The target is a DUF2188 domain-containing protein from Janthinobacterium: MEEVILQIWKTASGQWAGRILRGDVEGGRVAGCTSKDDVEHQALEAGIEFDRIEMLGSMPPVQG

The starting antibody Fv, with heavy (H:) and light (L:) chains each numbered sequentially, is: VH: QVQLKESGPDLVQPSQTLSLTCTVSGFILTRRNVHWVRQPPGKGLEWVGTLYRDGSTNYNSALKSRLSISRDTSKNQVFLKLSSLETEDTAMYYCTRAVGTSTGPSILAYWGQGTSVTVSS VL: DIQMTQTTSSLSASLGDRVTFSCRASQDISKHLNWYQQKPDGTVKLLIFYASSLYSGVPSRFSGSGSGTDYSLTIANLEQEDFATYFCQQAYSNPVTFGSGTKLEIK

The predicted pose of the binder on its target:
Amino acid sequence: MEEVILQIWKTASGQWAGRILRGDVEGGRVAGCTSKDDVEHQALEAGIEFDRIEMLGSMPPVQG
Amino acid sequence: QVQLKESGPDLVQPSQTLSLTCTVSGFILTRRNVHWVRQPPGKGLEWVGTLYRDGSTNYNSALKSRLSISRDTSKNQVFLKLSSLETEDTAMYYCTRAVGTSTGPSILAYWGQGTSVTVSS
Amino acid sequence: DIQMTQTTSSLSASLGDRVTFSCRASQDISKHLNWYQQKPDGTVKLLIFYASSLYSGVPSRFSGSGSGTDYSLTIANLEQEDFATYFCQQAYSNPVTFGSGTKLEIK
Repeated sequence: MEEVILQIWKTASGQWAGRILRGDVEGGRVAGCTSKDDVEHQALEAGIEFDRIEMLGSMPPVQG
Repeated sequence: QVQLKESGPDLVQPSQTLSLTCTVSGFILTRRNVHWVRQPPGKGLEWVGTLYRDGSTNYNSALKSRLSISRDTSKNQVFLKLSSLETEDTAMYYCTRAVGTSTGPSILAYWGQGTSVTVSS
Repeated sequence: DIQMTQTTSSLSASLGDRVTFSCRASQDISKHLNWYQQKPDGTVKLLIFYASSLYSGVPSRFSGSGSGTDYSLTIANLEQEDFATYFCQQAYSNPVTFGSGTKLEIK
């Protein structure tokens, strides 16, 4: 079972965003969050689970 | 999907050791924390202890001297052992798994059905 | 340790009613407050986390509010399955602690 990571970064506008990464494959993004905790809470409200959090320095490239 | 199920004896005597097993499925024990929580009859829930994903533990200070929590990752099992039983240890025992942060205080999203334990002479 | 107080042990209400449960922490817990439902058979389910966030799959008639030390759970439009016991739990610091619960009974 591949590790699931919630990656979180601060956007250029000063808001917070995140994505789910399953191994090397992106599973979706959330944006417009007020804090890094809000990223996690929005994922949980959507029923999305993850094994750990990873902080990124900037937005990762959008896949496809 | 994610399931937890407690098992063990329903009746034990004072001074004996309680041994409970939480059998889990739908997640990997080395990736999530598992908690034991109990509820004495007619009373509230009491946290017993936590087995962290890295294998370390944290115990309720009132129970710490009598409590051991461990796991067998190959069998998807978490164990609770509580020695020197007293009648006050009579309770419904639950194992639970949190969601969210792996290290902080927990949002307990998944609960087993509970197993009833009576400590009686 | 942070004590969680639910002073009301039981409430009576009818189908379709709106009810509010109260929970008080012994110190500021900064909205790190969860609500759980316990059915008579012992089944426990998470309803609300972080004071007001609705957990996935929980009906929208459930809502939570509060900050600091004072928190509330509200059920609008009571249904048959809502007659159960409701517990608060702080997730601010270890050890996690629970309120004693408030039982919702049919009137």

Every structure and binding outcome here is a prediction drawn from a modeled interface, not a measurement.

Problem: H:Arg32 in CDR-H1 forms salt bridges with the target's Glu49 and Asp51 and hydrogen-bonds to its Phe50 backbone. What does H:Arg32→Gln do?

Solution: The substitution is predicted to weaken binding, so the starting design remains the parent sequence. The variant cannot be placed reliably on the target. Glutamine can donate hydrogen bonds, but this acidic loop probably favors a positive charge.

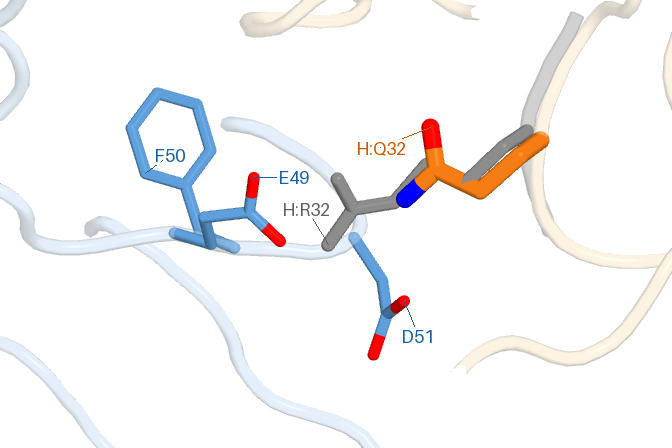
H:Arg32→Gln is shown with the old side chain in gray, the new in orange, and target Glu49, Phe50 and Asp51 in blue. In every panel, a dashed line is a polar contact in that particular model; the discussion ignores those that don't recur across predictions.

Problem: H:Arg53 in CDR-H2 hydrogen-bonds to the backbone of target Asp51, while H:Arg97 in CDR-H3 forms a salt bridge with target Glu49. How does H:Arg53→Ile/H:Arg97→Ile fare?

Solution: It comes out far behind in the prediction, and its binding position is uncertain. Isoleucine's side chain can make neither polar interaction, though the pair does not reveal what each substitution costs.

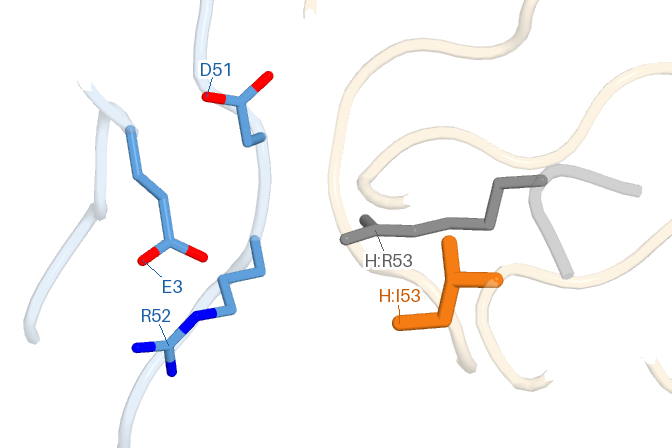
H:Arg53→Ile appears beside target Glu3, Asp51 and Arg52.

Problem: What if H:Arg53→Phe alone replaces the side chain that bonds to the target's Asp51 backbone?

Solution: By the model, this variant is much less likely to bind. No dependable arrangement emerges. A phenyl ring cannot donate a hydrogen bond and carries no charge to complement this acidic region, which may explain the loss.

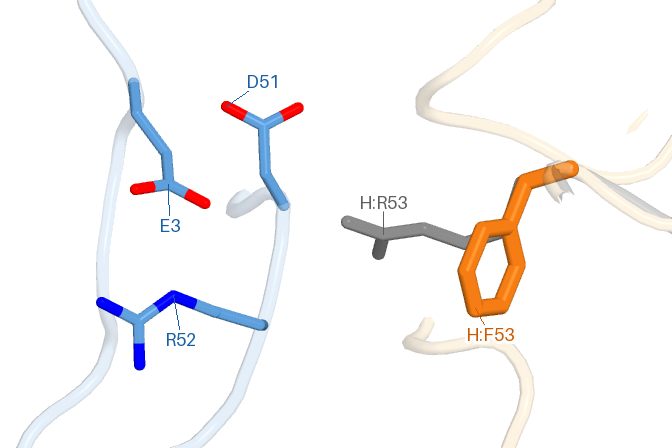
H:Arg53→Phe is laid onto the parent's pose, with target Glu3, Asp51 and Arg52.

Problem: H:Arg97→Ser puts a small polar residue in place of the arginine paired with target Glu49. What follows?

Solution: The change is computed to be strongly unfavorable, and the new contacts are uncertain. Serine is neutral and probably too short to reach Glu49, suggesting that the salt bridge is an important anchor.

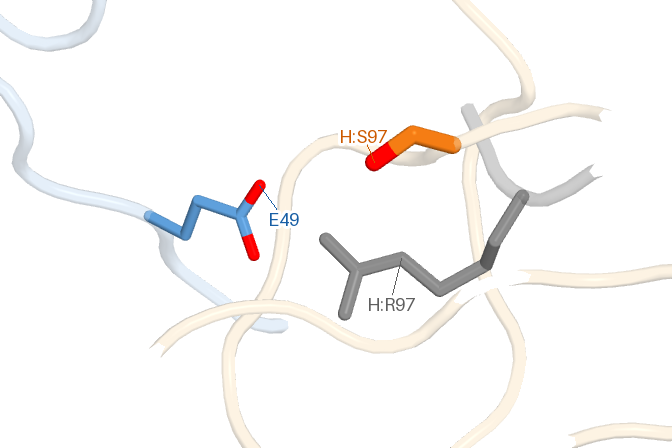
H:Arg97→Ser is shown with target Glu49.

Problem: H:Ile107 in CDR-H3 only grazes target Leu44. What is the effect of H:Ile107→Ala?

Solution: It is expected to hurt, and the model settles on no reliable complex. So faint a contact hardly explains the result. Isoleucine's bulk may instead support the shape of CDR-H3.

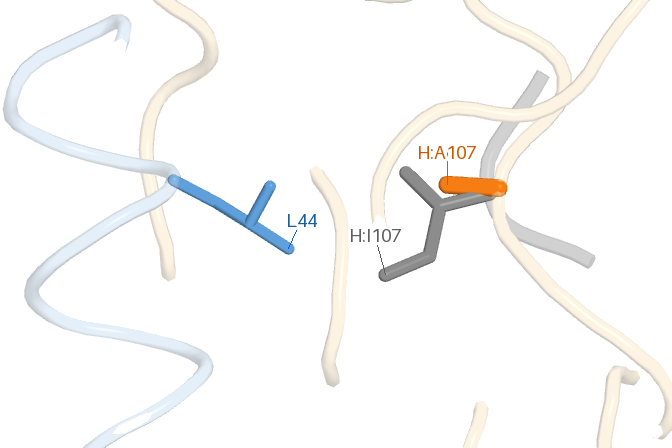
H:Ile107→Ala is shown with target Leu44.

Problem: H:Gly100 in CDR-H3 lightly brushes target Glu40, Leu44 and Phe50. What happens with H:Gly100→Tyr?

Solution: It is predicted to strengthen binding greatly, and this variant becomes the parent sequence. The tyrosine rests against target Phe50, Asp51, Arg52 and Ile53, where a loop runs into a strand. Its broad ring probably covers surface that glycine leaves open. That apparently outweighs two losses: the H:Thr101 backbone hydrogen bond to target Glu40, and the packing of H:Tyr110 against target Glu49.

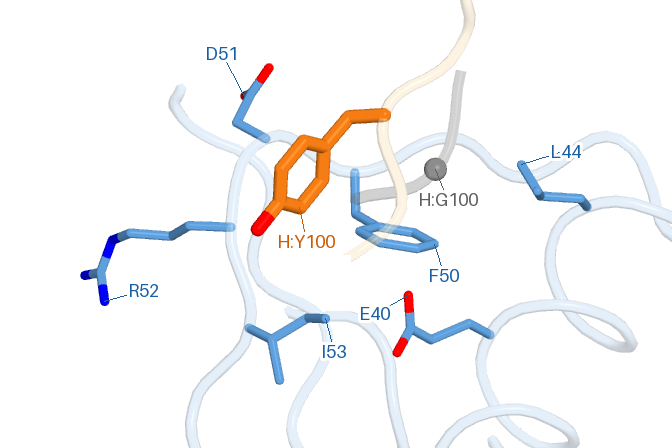
H:Gly100→Tyr appears among target Glu40, Leu44, Phe50, Asp51, Arg52 and Ile53.

Problem: H:Arg53 bonds to the target's Asp51 backbone, and H:Ser102 in CDR-H3 hydrogen-bonds to target Glu40 through both backbone and side chain. How does H:Arg53→Pro/H:Ser102→Gly compare?

Solution: The prediction puts it far behind the new parent. Neither new residue holds a lasting contact, and H:Arg31 loses its bond to the target's Glu2 backbone, although H:Tyr110 regains its packing against target Glu49. Lost hydrogen bonds and altered loop flexibility are plausible causes, with neither substitution isolated.

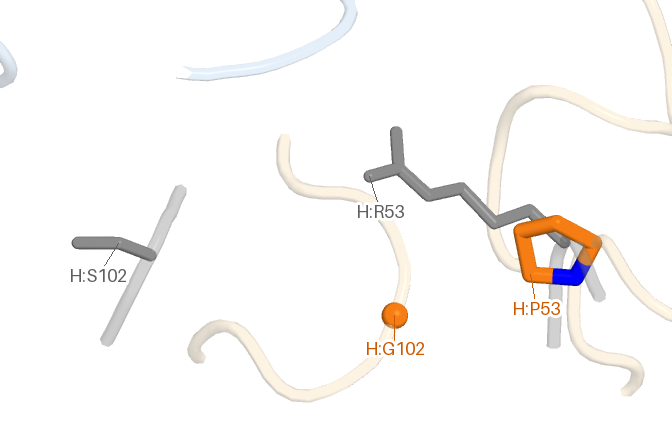
H:Arg53→Pro/H:Ser102→Gly is shown with the old binder laid onto the new pose.

Problem: With H:Tyr100 now present, what does H:Arg53→Phe do at the contact with the target's Asp51 backbone?

Solution: Again it is computed to be highly unfavorable, with no trustworthy placement. The tyrosine's added packing apparently cannot stand in for this arginine.

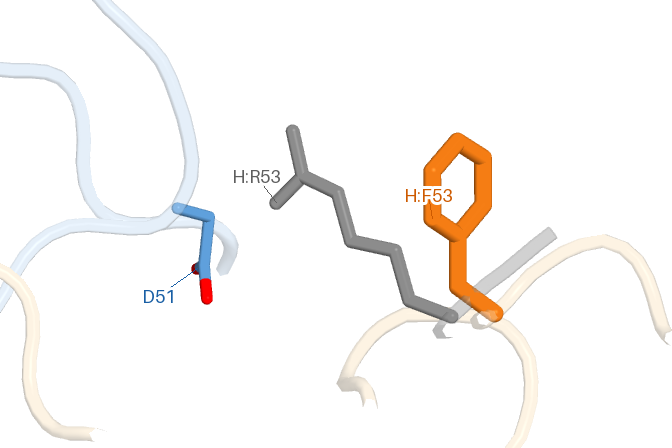
H:Arg53→Phe is overlaid on the parent's pose beside target Asp51.

Problem: L:Leu54 in CDR-L2 just reaches target Glu45, and L:Asn94 in CDR-L3 has no consistent target contact. What comes of L:Leu54→Arg/L:Asn94→Asp?

Solution: The pair is expected to help, and both substitutions enter the parent sequence. L:Arg54 still only skims Glu45, and L:Asp94 gains no stable partner. The contacts do not explain the gain, and neither substitution can be credited alone.

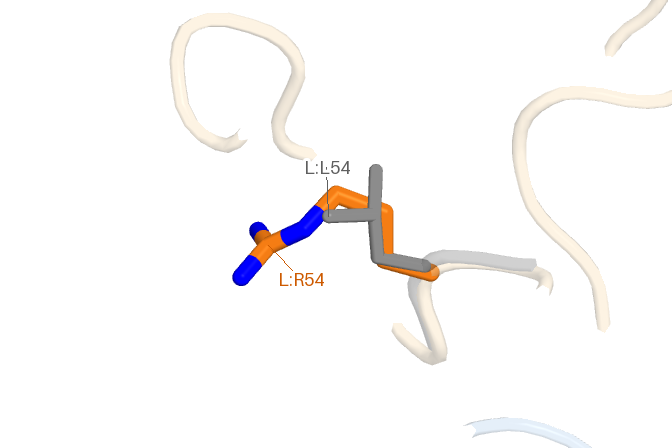
L:Leu54→Arg is shown with no target residue near enough to draw.

Problem: H:Gly104 in CDR-H3 makes no sustained contact with the target. How does H:Gly104→Ser fare?

Solution: It comes out ahead in the prediction and is carried forward. Serine makes no sustained contact either, so the benefit may be indirect. Being less flexible than glycine, it could steady the loop that carries H:Tyr100 and H:Ser102.

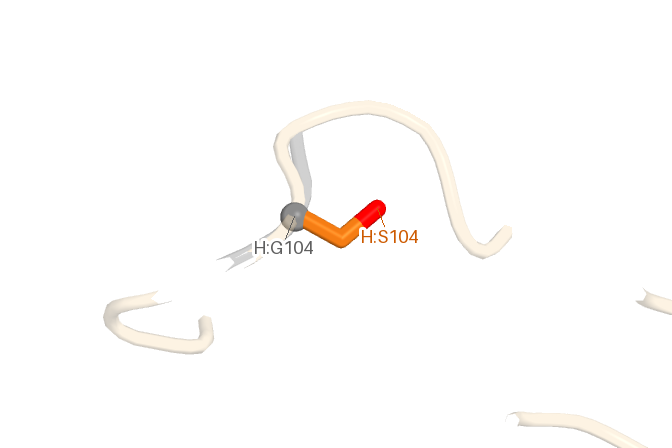
H:Gly104→Ser is seen in close-up.

Problem: H:Arg32 engages target Glu49, Phe50 and Asp51, while L:Ser53 in CDR-L2 hydrogen-bonds to and lies against target Glu45. What does H:Arg32→Lys/L:Ser53→Phe do?

Solution: Predicted binding is about the same, and the parent sequence stands. Lysine keeps the Phe50 backbone bond and the Asp51 salt bridge but loses the bridge to Glu49. Phenylalanine trades a hydrogen bond for packing against target His41, Gln42 and Glu45, and the L:Arg54 backbone gains a bond to Glu45. Gains and losses may cancel.

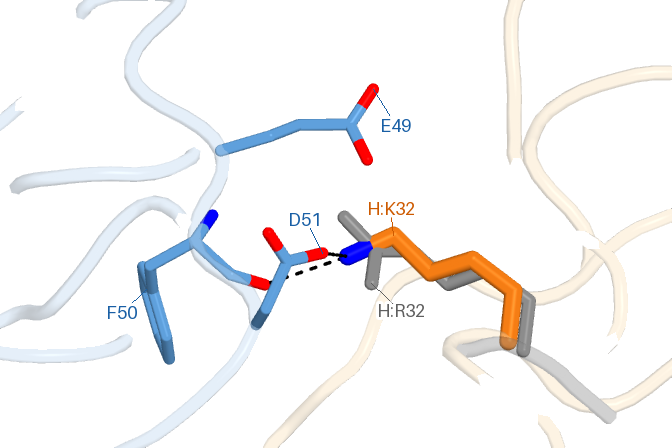
H:Arg32→Lys appears with target Glu49, Phe50 and Asp51.

Problem: H:Phe27 in CDR-H1 has no regular target contact, and L:Ser56 in CDR-L2 skims target Leu44 through Gly47. What results from H:Phe27→Arg/L:Ser56→Phe?

Solution: The variant comes out roughly level in the prediction and is not kept. L:Phe56 lies against target Glu45, Ala46 and Gly47 at the helix's end, while H:Arg27 finds no target partner. H:Tyr110 loses its hydrogen bond to target Glu49, perhaps offsetting the added packing.

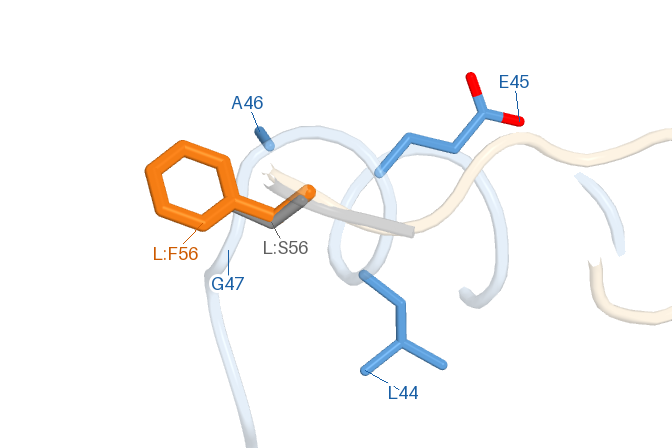
L:Ser56→Phe is shown by target Leu44, Glu45, Ala46 and Gly47.

Problem: The framework residue L:Phe49 sits against His41, Leu44 and Glu45 on the target's helix. What is the effect of L:Phe49→Ile?

Solution: The variant is less likely to bind, by the model. Isoleucine retains only the Leu44 contact. Hydrophobicity alone seems insufficient, as the smaller, branched side chain covers less of the helix than the flat ring does.

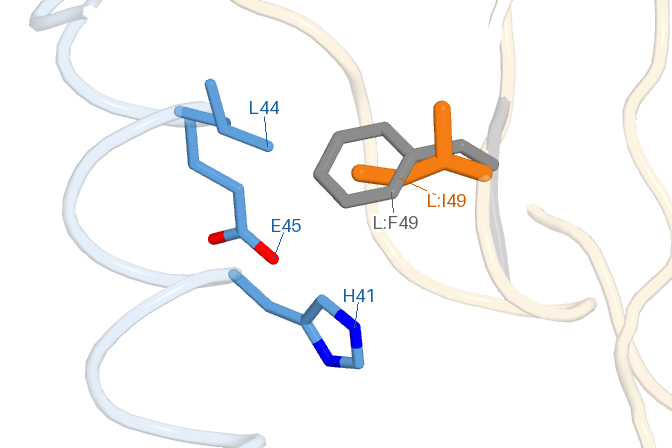
L:Phe49→Ile appears with target His41, Leu44 and Glu45.

Problem: L:Ser53 hydrogen-bonds to target Glu45, which L:Arg54 only grazes. How does L:Ser53→Arg/L:Arg54→Leu, shifting the arginine by one position, compare?

Solution: It is computed to be about neutral, so the parent sequence stays. L:Arg53 forms salt bridges with target Asp38 and Glu45 and presses against His41 and Glu45, while L:Leu54 remains marginal. The cost of taking charged groups out of water, or of reverting L:Arg54, may absorb any benefit.

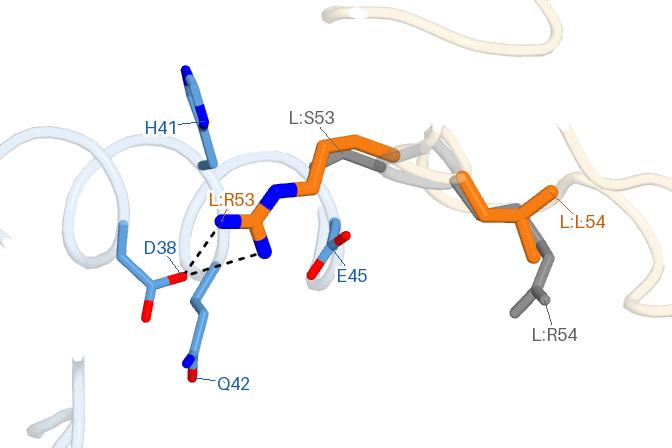
L:Ser53→Arg/L:Arg54→Leu is shown with target Asp38, His41, Gln42 and Glu45.

Problem: H:Phe27 lacks a stable target contact, and H:Thr101 in CDR-H3 lightly meets target Glu40 and Leu44. What happens with H:Phe27→Met/H:Thr101→Arg?

Solution: The pair is predicted to weaken binding sharply. Yet H:Arg101 forms salt bridges with target Asp37 and Glu40 and a hydrogen bond to His41, and H:Tyr110 gains packing against target Glu49. H:Met27 makes no lasting contact. These contacts do not account for the loss; either substitution might disturb its own loop.

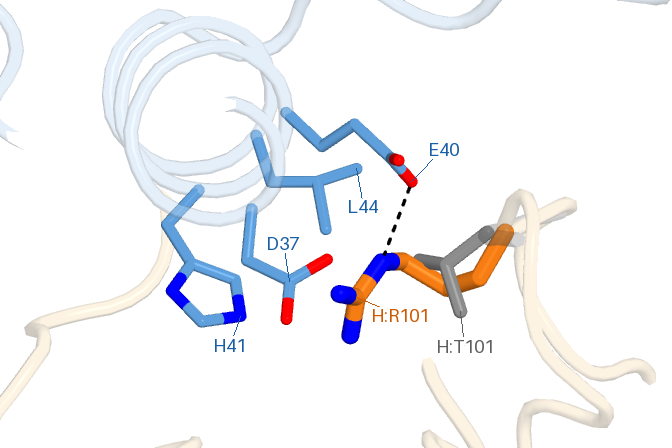
H:Thr101→Arg appears among target Asp37, Glu40, His41 and Leu44.

Problem: H:Thr101 brushes target Glu40 and Leu44, and L:Ser56 is similarly loose against target Leu44 through Gly47. What does H:Thr101→Gly/L:Ser56→Arg do?

Solution: It is expected to hurt a great deal. H:Gly101 only grazes Glu40, while L:Arg56 hydrogen-bonds to the backbones of target Glu45 and Ala46 and lies against Ala46 and Gly47. Both variants that replace H:Thr101 fall far back, hinting that threonine shapes CDR-H3, but each carries a second substitution.

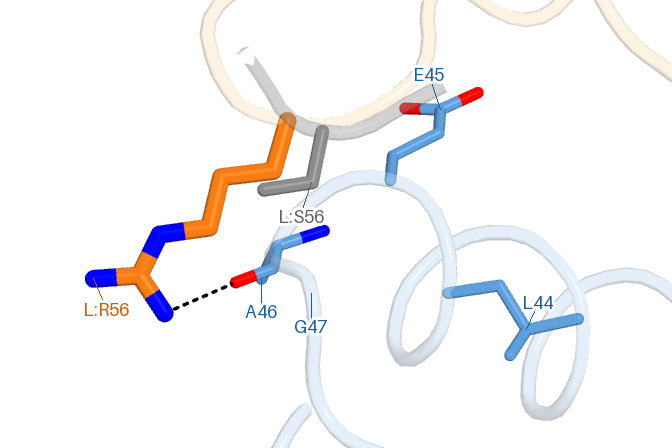
L:Ser56→Arg is shown with target Leu44, Glu45, Ala46 and Gly47.

Problem: L:Arg54 has only a glancing contact with target Glu45. How does L:Arg54→His fare?

Solution: Binding is predicted to be essentially unchanged, and arginine is retained. Histidine meets Glu45 just as lightly, suggesting that this position does not specifically need arginine.

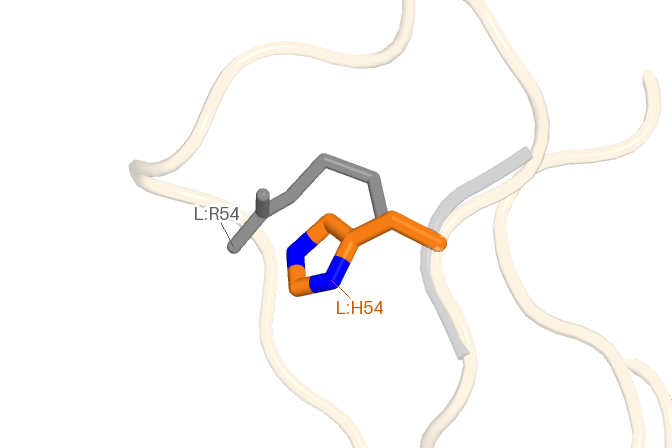
L:Arg54→His is seen in close-up.

Problem: H:Ser102 hydrogen-bonds to target Glu40, and L:Phe49 covers target His41, Leu44 and Glu45. What follows from H:Ser102→Phe/L:Phe49→Trp?

Solution: This variant comes out far behind in the prediction. H:Phe102 keeps only the backbone bond to Glu40, while L:Trp49 covers the same residues as before. New contacts link H:Thr101, H:Thr103 and L:Ser53 to target Leu44, Glu40 and His41, respectively. However, H:Arg31 loses its bond to the target's Glu2 backbone, H:Val99 its packing against target Leu44, and H:Tyr100 its packing against target Ile53. Extra bulk at either position may shift the interface.

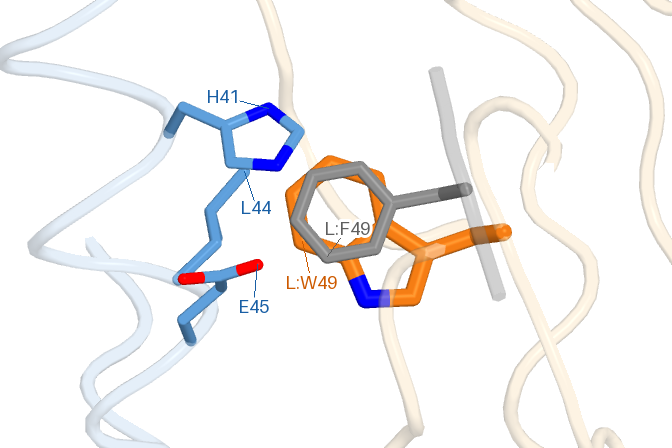
L:Phe49→Trp appears beside target His41, Leu44 and Glu45.

The best design overall carries H:Gly100→Tyr/H:Gly104→Ser/L:Leu54→Arg/L:Asn94→Asp. It has a confidently modeled interface and comes out far ahead of the start in the prediction. Its sequence is: VH: QVQLKESGPDLVQPSQTLSLTCTVSGFILTRRNVHWVRQPPGKGLEWVGTLYRDGSTNYNSALKSRLSISRDTSKNQVFLKLSSLETEDTAMYYCTRAVYTSTSPSILAYWGQGTSVTVSS VL: DIQMTQTTSSLSASLGDRVTFSCRASQDISKHLNWYQQKPDGTVKLLIFYASSRYSGVPSRFSGSGSGTDYSLTIANLEQEDFATYFCQQAYSDPVTFGSGTKLEIK

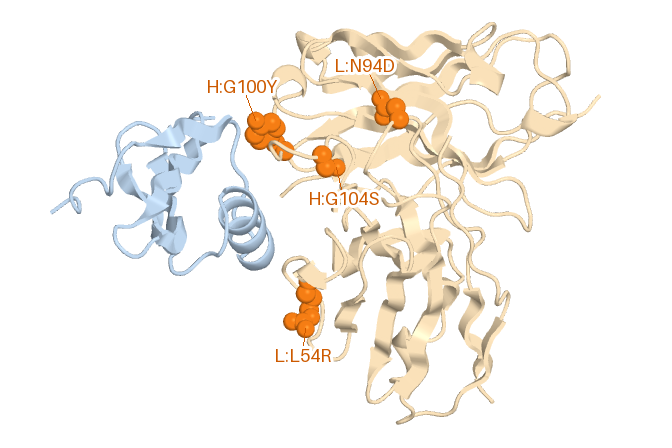
The whole final complex shows the target in pale blue, the binder in pale orange, and side chains that differ from the start as orange spheres.

Against this target, the predictions favor positive, hydrogen-bonding side chains around its acidic Glu49–Asp51 loop, supplied by H:Arg31, H:Arg32, H:Arg53 and H:Arg97. They also favor a broad ring over the target's Phe50–Ile53 stretch, where H:Tyr100 gives the largest gain. Along the target's helix, H:Ser102 bonds to Glu40, and L:Phe49 covers His41, Leu44 and Glu45 better than isoleucine does. Away from direct contact, H:Ser104 is preferred to glycine, and L:Arg54 and L:Asp94 are favored when introduced together.

The predictions argue against neutral replacements for H:Arg32, H:Arg53 or H:Arg97, and against shrinking H:Ile107 or L:Phe49. Replacing H:Thr101 or H:Ser102 looks risky, although that evidence comes only from paired substitutions. Larger side chains in place of L:Ser53 or L:Ser56 add contacts without a predicted gain in the combinations tried, so extra contacts alone are a poor reason to keep a substitution.